The binder covered a mostly helical patch on an HTH luxR-type domain-containing protein from Alphaproteobacteria. One target helix supplied most of this surface, with an arginine near each end and a leucine, a histidine and a glutamine between them.

Target sequence: MECASTVRPPTHDESAGARIARLTPREREVLVGLVAGGTNTSIGQRLGISPRTVELHRAQVMNRMNASSLTELLQIALSAGMAQSASTARSKHPSG

The starting design was a 63-residue minibinder that laid two helices against the patch.

Starting sequence: MSEIEKEEIKEEIFEIIKKTLSSLVKIGSKLEESDSPEAKILAKRIEEIEDILYAIGDIVDAN

All structures and binding effects described here were model predictions, and experiments might show something different. Each step made mutations in the running best, the most favorable binder so far, and was compared with it.

## Step 1: L21->W and E47->F

Binder L21, on helix 1, rested against target L56 and Q60, while E47, on helix 2, had no steady partner. L21->W and E47->F sent predicted binding far down from the starting design. The model could not place the variant with confidence. Tryptophan may have been too bulky for the leucine's space, although its effect was not separated from that of E47->F.

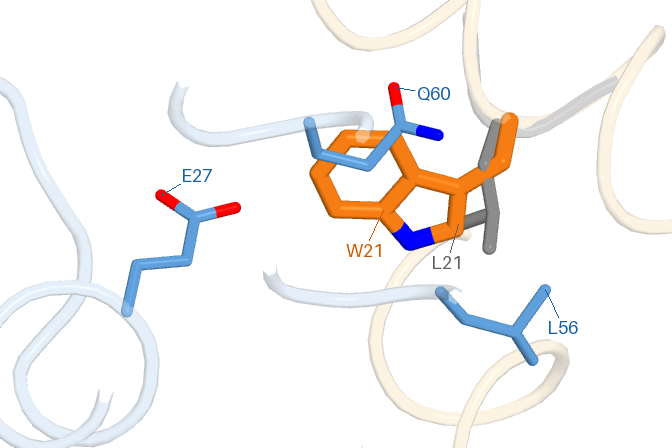
L21->W laid onto the earlier pose near target E27, L56 and Q60, with the old side chain gray, the new one orange and target residues blue. Here and below, any dashes link polar atoms that lie close in one sampled model; the text counts only contacts that most of the models share.

## Step 2: G28->R

Binder G28, on helix 1, made no lasting contact with the target. With G28->R, the binder was predicted to grip the target better, and it became the running best. The arginine formed a salt bridge with target E27, despite lying near the like charge of target R64. That residue traded binder E50 for S29 and E32. The gain probably came from placing a charged side chain where glycine had offered none.

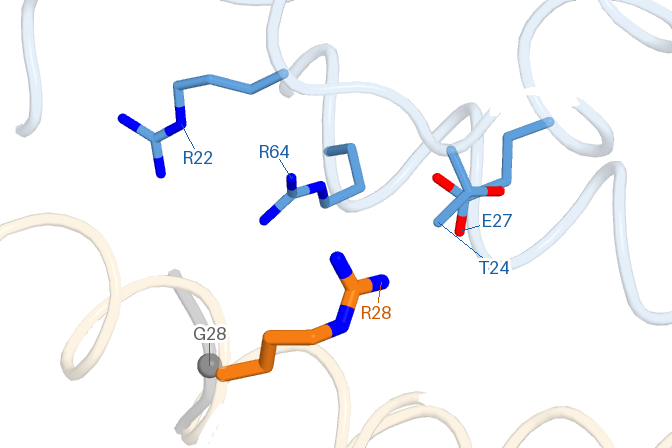
G28->R with target R22, T24, E27 and R64.

## Step 3: E11->D, T20->I and D61->E

Binder E11 formed a salt bridge with target R52, and binder T20 had no regular contact. On helix 2, D61 lay against target S50 and R52, hydrogen bonding to the serine. The model estimated that E11->D, T20->I and D61->E boosted binding, and all were kept. D11 preserved its bridge, I20 remained unengaged, and E61 added a bridge to target R52. Glutamate's longer reach plausibly helped, but no mutation was tested alone.

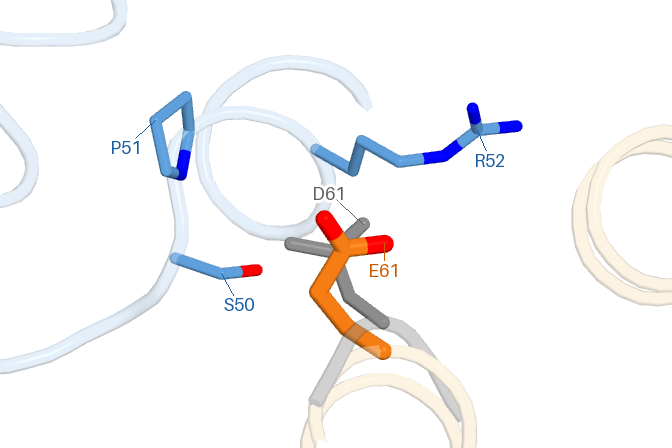
D61->E with target S50, P51 and R52.

## Step 4: D11->E, R28->S and S29->E

Binder D11 and R28 paired with target R52 and E27, respectively, and binder S29 hydrogen bonded to target R64. The predicted consequence of D11->E, R28->S and S29->E was weakened binding, so they were dropped. E11 kept its bridge, but S28 had no stable partner and E29 only grazed target N63. Losing the polar links at positions 28 and 29 was the likely cost.

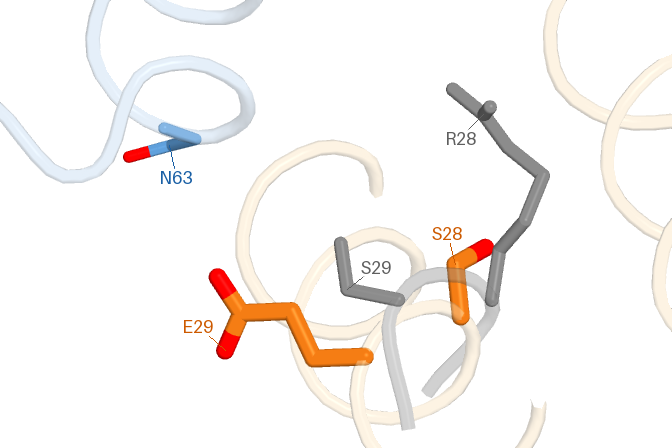
R28->S and S29->E near target N63, with the old binder laid onto the new pose.

## Step 5: K18->N and V25->G

On binder helix 1, K18 leaned on target L56 and A59, and V25 on target Q60 and R64. K18->N and V25->G gave a binder predicted to be far looser than the running best. No reliable bound arrangement emerged. Both mutations removed packing surface, and glycine may also have destabilized the helix.

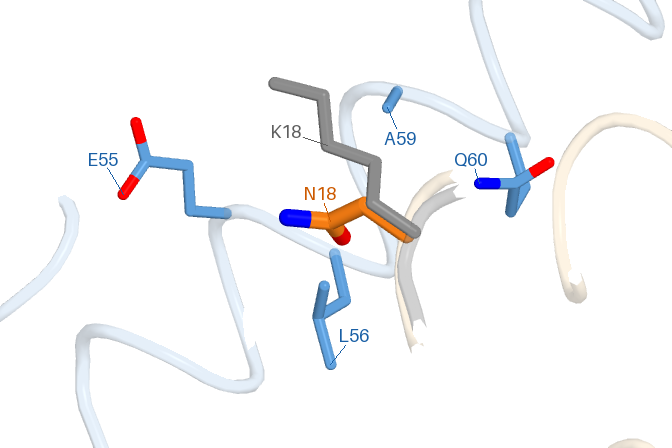
K18->N laid onto the earlier pose beside target E55, L56, A59 and Q60.

## Step 6: R28->E and E47->Q

Binder R28 bridged to target E27 while sitting near target R64, and binder E47 touched target T24. R28->E and E47->Q moved predicted binding up, making a new running best. Q47 had no steady contact, but binder E28 and E50 both formed salt bridges with target R64, replacing binder S29 and E32. Reversing the charge probably helped by turning repulsion from that arginine into attraction, though Q47 may have contributed.

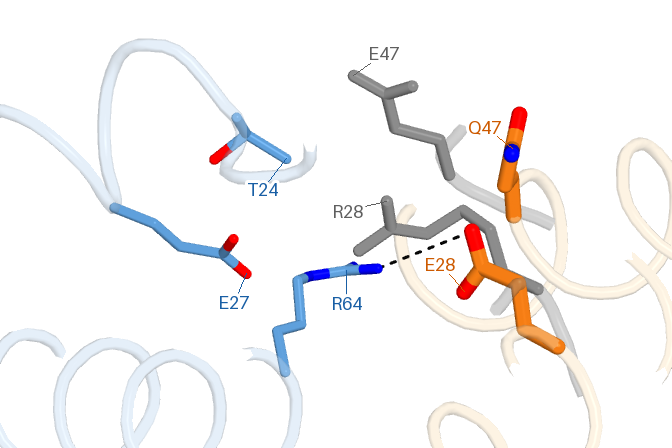
R28->E and E47->Q with target T24, E27 and R64.

## Step 7: D11->E, L21->I and E28->Q

Binder D11 and E28 bridged to target R52 and R64, and between them binder L21 met target L56 and Q60. With D11->E, L21->I and E28->Q, the modelled grip was far worse. I21 kept the same neighbors, E11 scarcely met target R52, and Q28 held target R64 through a hydrogen bond instead. Weaker charge pairing at both ends may have been responsible, as may isoleucine's different branching.

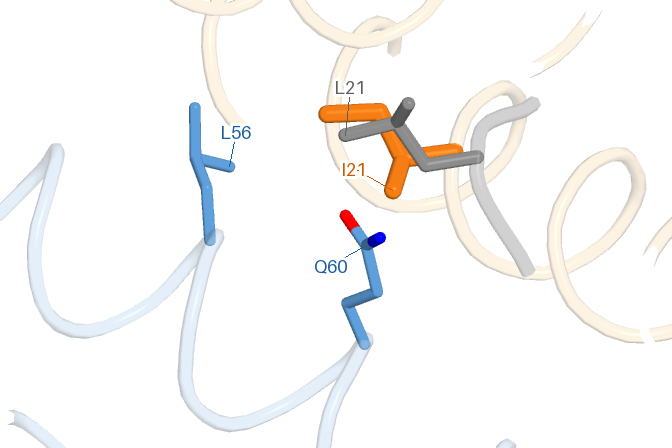
L21->I with target L56 and Q60.

## Step 8: S22->T, E32->K and Y54->M

Binder S22 hydrogen bonded to target N63, and binder E32 brushed target R22. On helix 2, Y54 covered target L56 and H57 and hydrogen bonded to the histidine. The model estimated that S22->T, E32->K and Y54->M greatly diminished binding. T22 lost steady contact, K32 skimmed target N63, and M54 lay against target L56, H57 and Q60. Methionine's packing apparently could not make up for the missing hydrogen bonds.

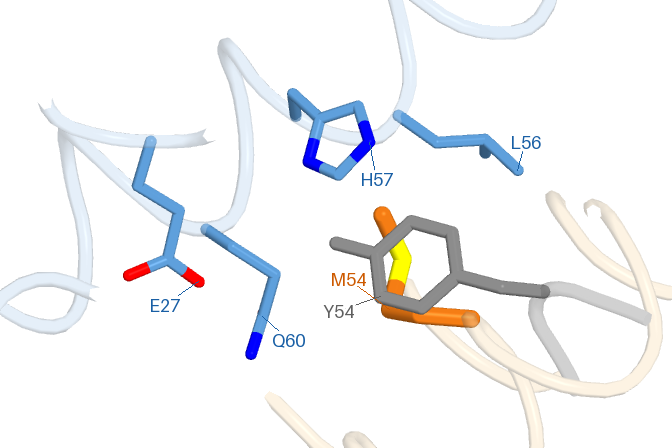
Y54->M with target E27, L56, H57 and Q60.

## Step 9: F14->S and Y54->Q

The binder's F14 and Y54 rings both met target L56, with the first also touching target R52 and the second target H57. The computed consequence of F14->S and Y54->Q was severely weakened binding. The variant's position on the target was uncertain. Smaller polar side chains probably could not shield the target leucine from water as the rings had.

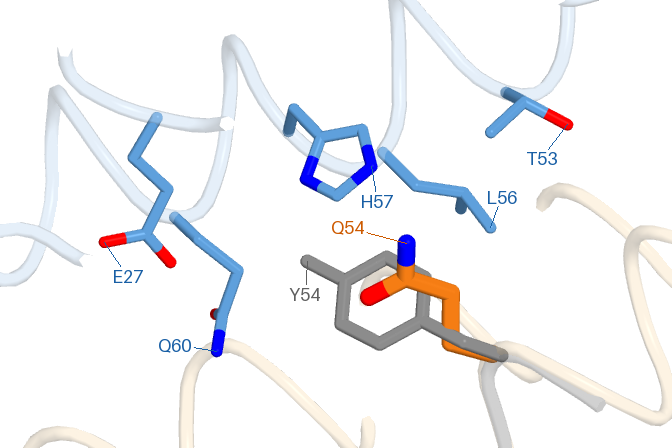
Y54->Q laid onto the earlier pose near target E27, T53, L56, H57 and Q60.

## Step 10: L21->H and V25->Y

Binder L21 contacted target L56 and Q60, and one turn along, V25 contacted target Q60, N63 and R64. L21->H and V25->Y produced a much looser predicted binder than the running best. The model found no dependable placement. A polar ring beside the target leucine and a large ring in valine's space could each have spoiled the fit.

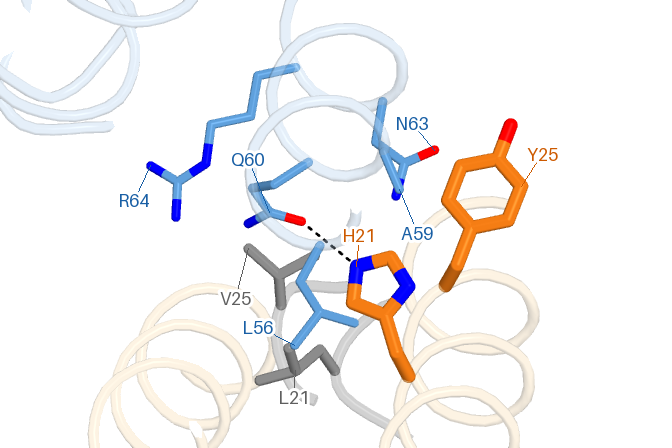
L21->H and V25->Y with target L56, A59, Q60, N63 and R64.

## Step 11: E7->D, E28->I and Y54->E

Binder E7, on helix 1, held target R52 by a salt bridge and a backbone hydrogen bond. Binder E28 paired with target R64, and Y54 with target L56 and H57. E7->D, E28->I and Y54->E brought predicted binding sharply down. D7 retained its bridge, but I28 had no consistent partner and E54 sat near target E27. A lost charge pair, lost ring packing and new repulsion probably added together.

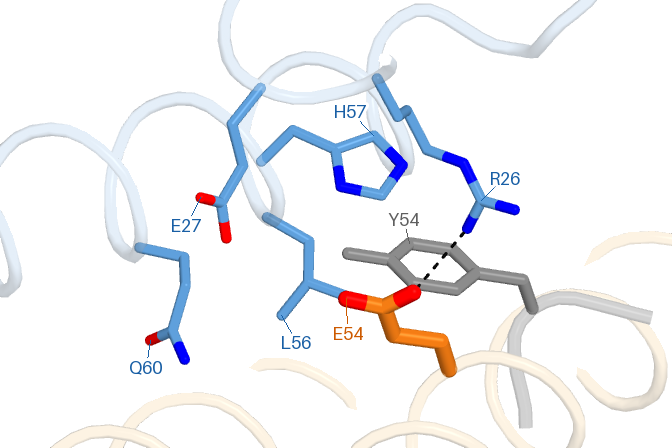
Y54->E with target R26, E27, L56, H57 and Q60.

## Step 12: D58->Q and E61->Y

Late in binder helix 2, D58 just reached target T53, while E61 touched target S50 and bridged to target R52. With D58->Q and E61->Y, the binder was expected to grip far worse. Q58 hydrogen bonded to target S50 and T53 and touched target I49. Y61 lay against target R52, which lost its bridges to binder positions 61 and 7. The new hydrogen bonds seemed a poor exchange for those charge pairs.

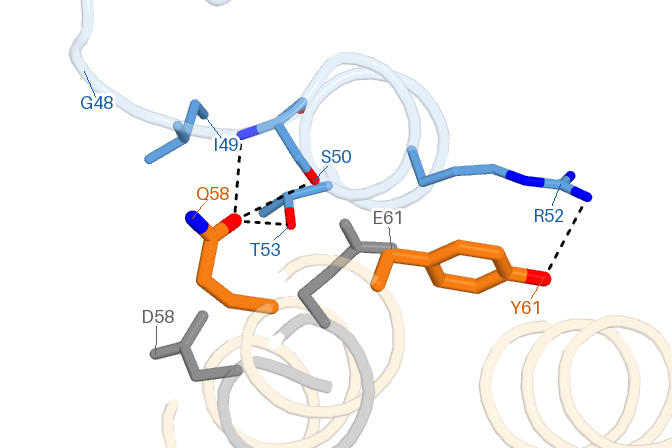
D58->Q and E61->Y with target G48, I49, S50, R52 and T53.

## Step 13: I17->T and D51->S

Binder I17, on helix 1, touched target L56, whereas D51, on helix 2, had no persistent contact. The model estimated that I17->T and D51->S boosted binding, and both were carried forward. T17 still met target L56, and S51 remained unengaged. Elsewhere, binder S22 regained a backbone hydrogen bond to target Q60, and binder K10 lost its like-charge approach to target R52. The mutated residues' own contacts did not explain the gain.

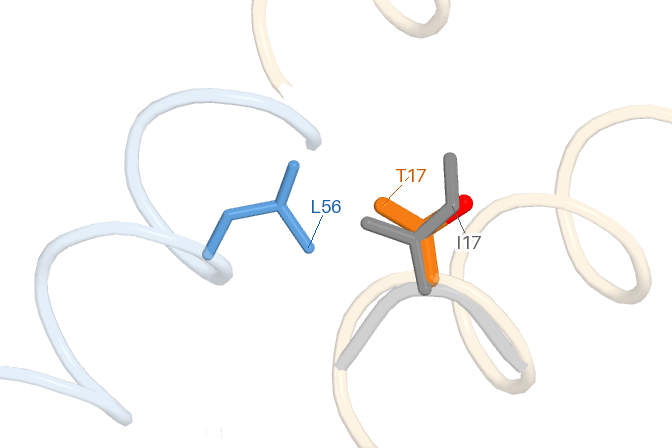
I17->T with target L56.

## Step 14: S22->A

Binder S22 made a hydrogen bond to target N63 and a backbone hydrogen bond to target Q60. The predicted consequence of S22->A was greatly weakened binding. Alanine made only glancing contact with either residue. Because this lone mutation removed just a hydroxyl, it suggested that the serine's hydrogen bonding helped seat helix 1.

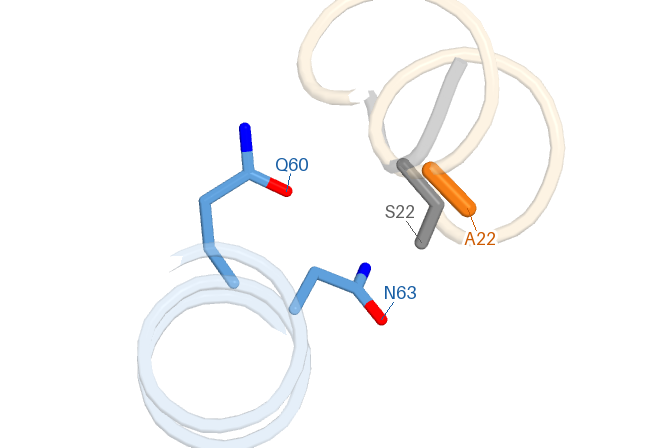
S22->A with target Q60 and N63.

## Step 15: F14->G and E61->H

Binder F14 rested on target R52 and L56, while binder E61 bridged to the same arginine and touched target S50. F14->G and E61->H yielded a binder modelled as far looser than the running best. It could not be positioned reliably. The target arginine had presumably lost both a ring to lie against and a negative partner.

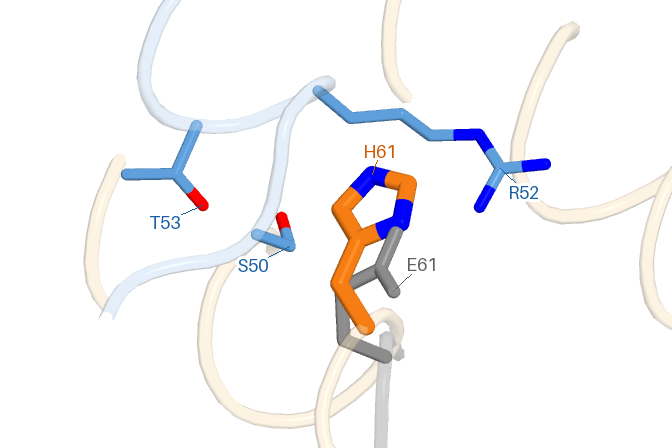
E61->H laid onto the earlier pose near target S50, R52 and T53.

## Step 16: F14->Y, Y54->F and E61->D

Binder F14 met target R52 and L56, Y54 hydrogen bonded to target H57, and E61 paired with target R52. F14->Y, Y54->F and E61->D took predicted binding far below the running best. Both rings kept their packing partners, but F54 lacked the hydrogen bond, and D61 bonded to target S50 without bridging to the arginine. Binder S22 also lost its hydrogen bonds. Hydroxyl placement and side-chain length appeared to matter even among similar residues.

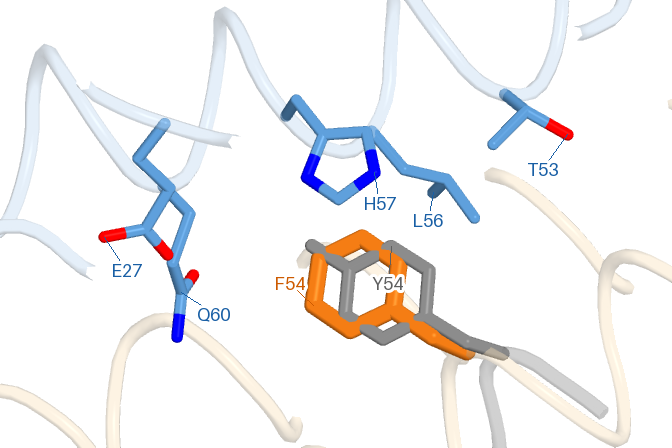
Y54->F with target E27, T53, L56, H57 and Q60.

## Step 17: D11->W, K26->Q and E61->H

Binder D11 and E61 both bridged to target R52, and K26, on helix 1, lightly touched target N63. With D11->W, K26->Q and E61->H, the computed grip was much worse. No trustworthy complex was obtained. Removing acids from around the target arginine was a likely cause, perhaps compounded by tryptophan's bulk.

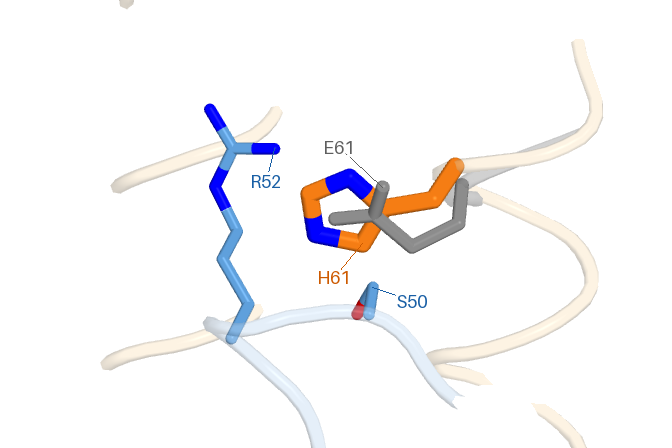
E61->H laid onto the earlier pose beside target S50 and R52.

## Step 18: F14->A, V25->L and Y54->M

Binder F14 lay against target R52 and L56, V25 against target Q60 and R64, and Y54 against target L56 and H57. The model estimated that F14->A, V25->L and Y54->M strongly diminished binding. A14 reached only target R52, L25 shifted to target A59, Q60 and N63, and M54 kept its neighbors without the hydrogen bond. Loss of aromatic cover over the target leucine probably contributed.

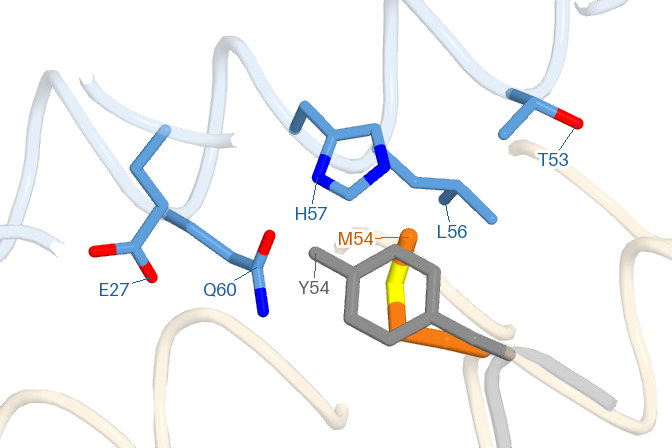
Y54->M with target E27, T53, L56, H57 and Q60.

## The resulting design and the target's preferences

The overall best came from step 13 and was predicted to bind far better than the start, with a confidently modelled interface. It carried E11->D, I17->T, T20->I, G28->E, E47->Q, D51->S and D61->E.

Final sequence: MSEIEKEEIKDEIFEITKKILSSLVKIESKLEESDSPEAKILAKRIQEIESILYAIGDIVEAN

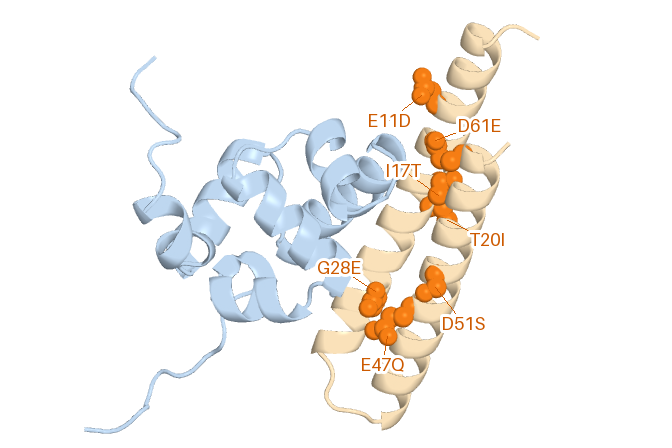
The final complex, with the target pale blue, the binder pale orange and side chains that differ from the start as orange spheres.

The predictions favored a nonpolar center flanked by acids. At the center, binder F14, L21 and Y54 covered target L56, helped by K18 and T17, while the compact V25 fitted against target Q60 and R64. Hydroxyl groups were favored at binder S22, facing target N63, and Y54, facing target H57. At one end, binder E7, D11 and E61 surrounded target R52, with glutamate's length preferred at position 61. At the other, binder E28 and E50 paired with target R64. Either charge found a partner at binder position 28, but the better design carried glutamate.

The predictions disfavored removing the rings at binder positions 14 and 54, reshaping the side chains at 21 and 25, replacing the serine at 22, and neutralizing the acids facing either target arginine. Only G28->R and S22->A were tested alone, so the other preferences were inferred from combined mutations.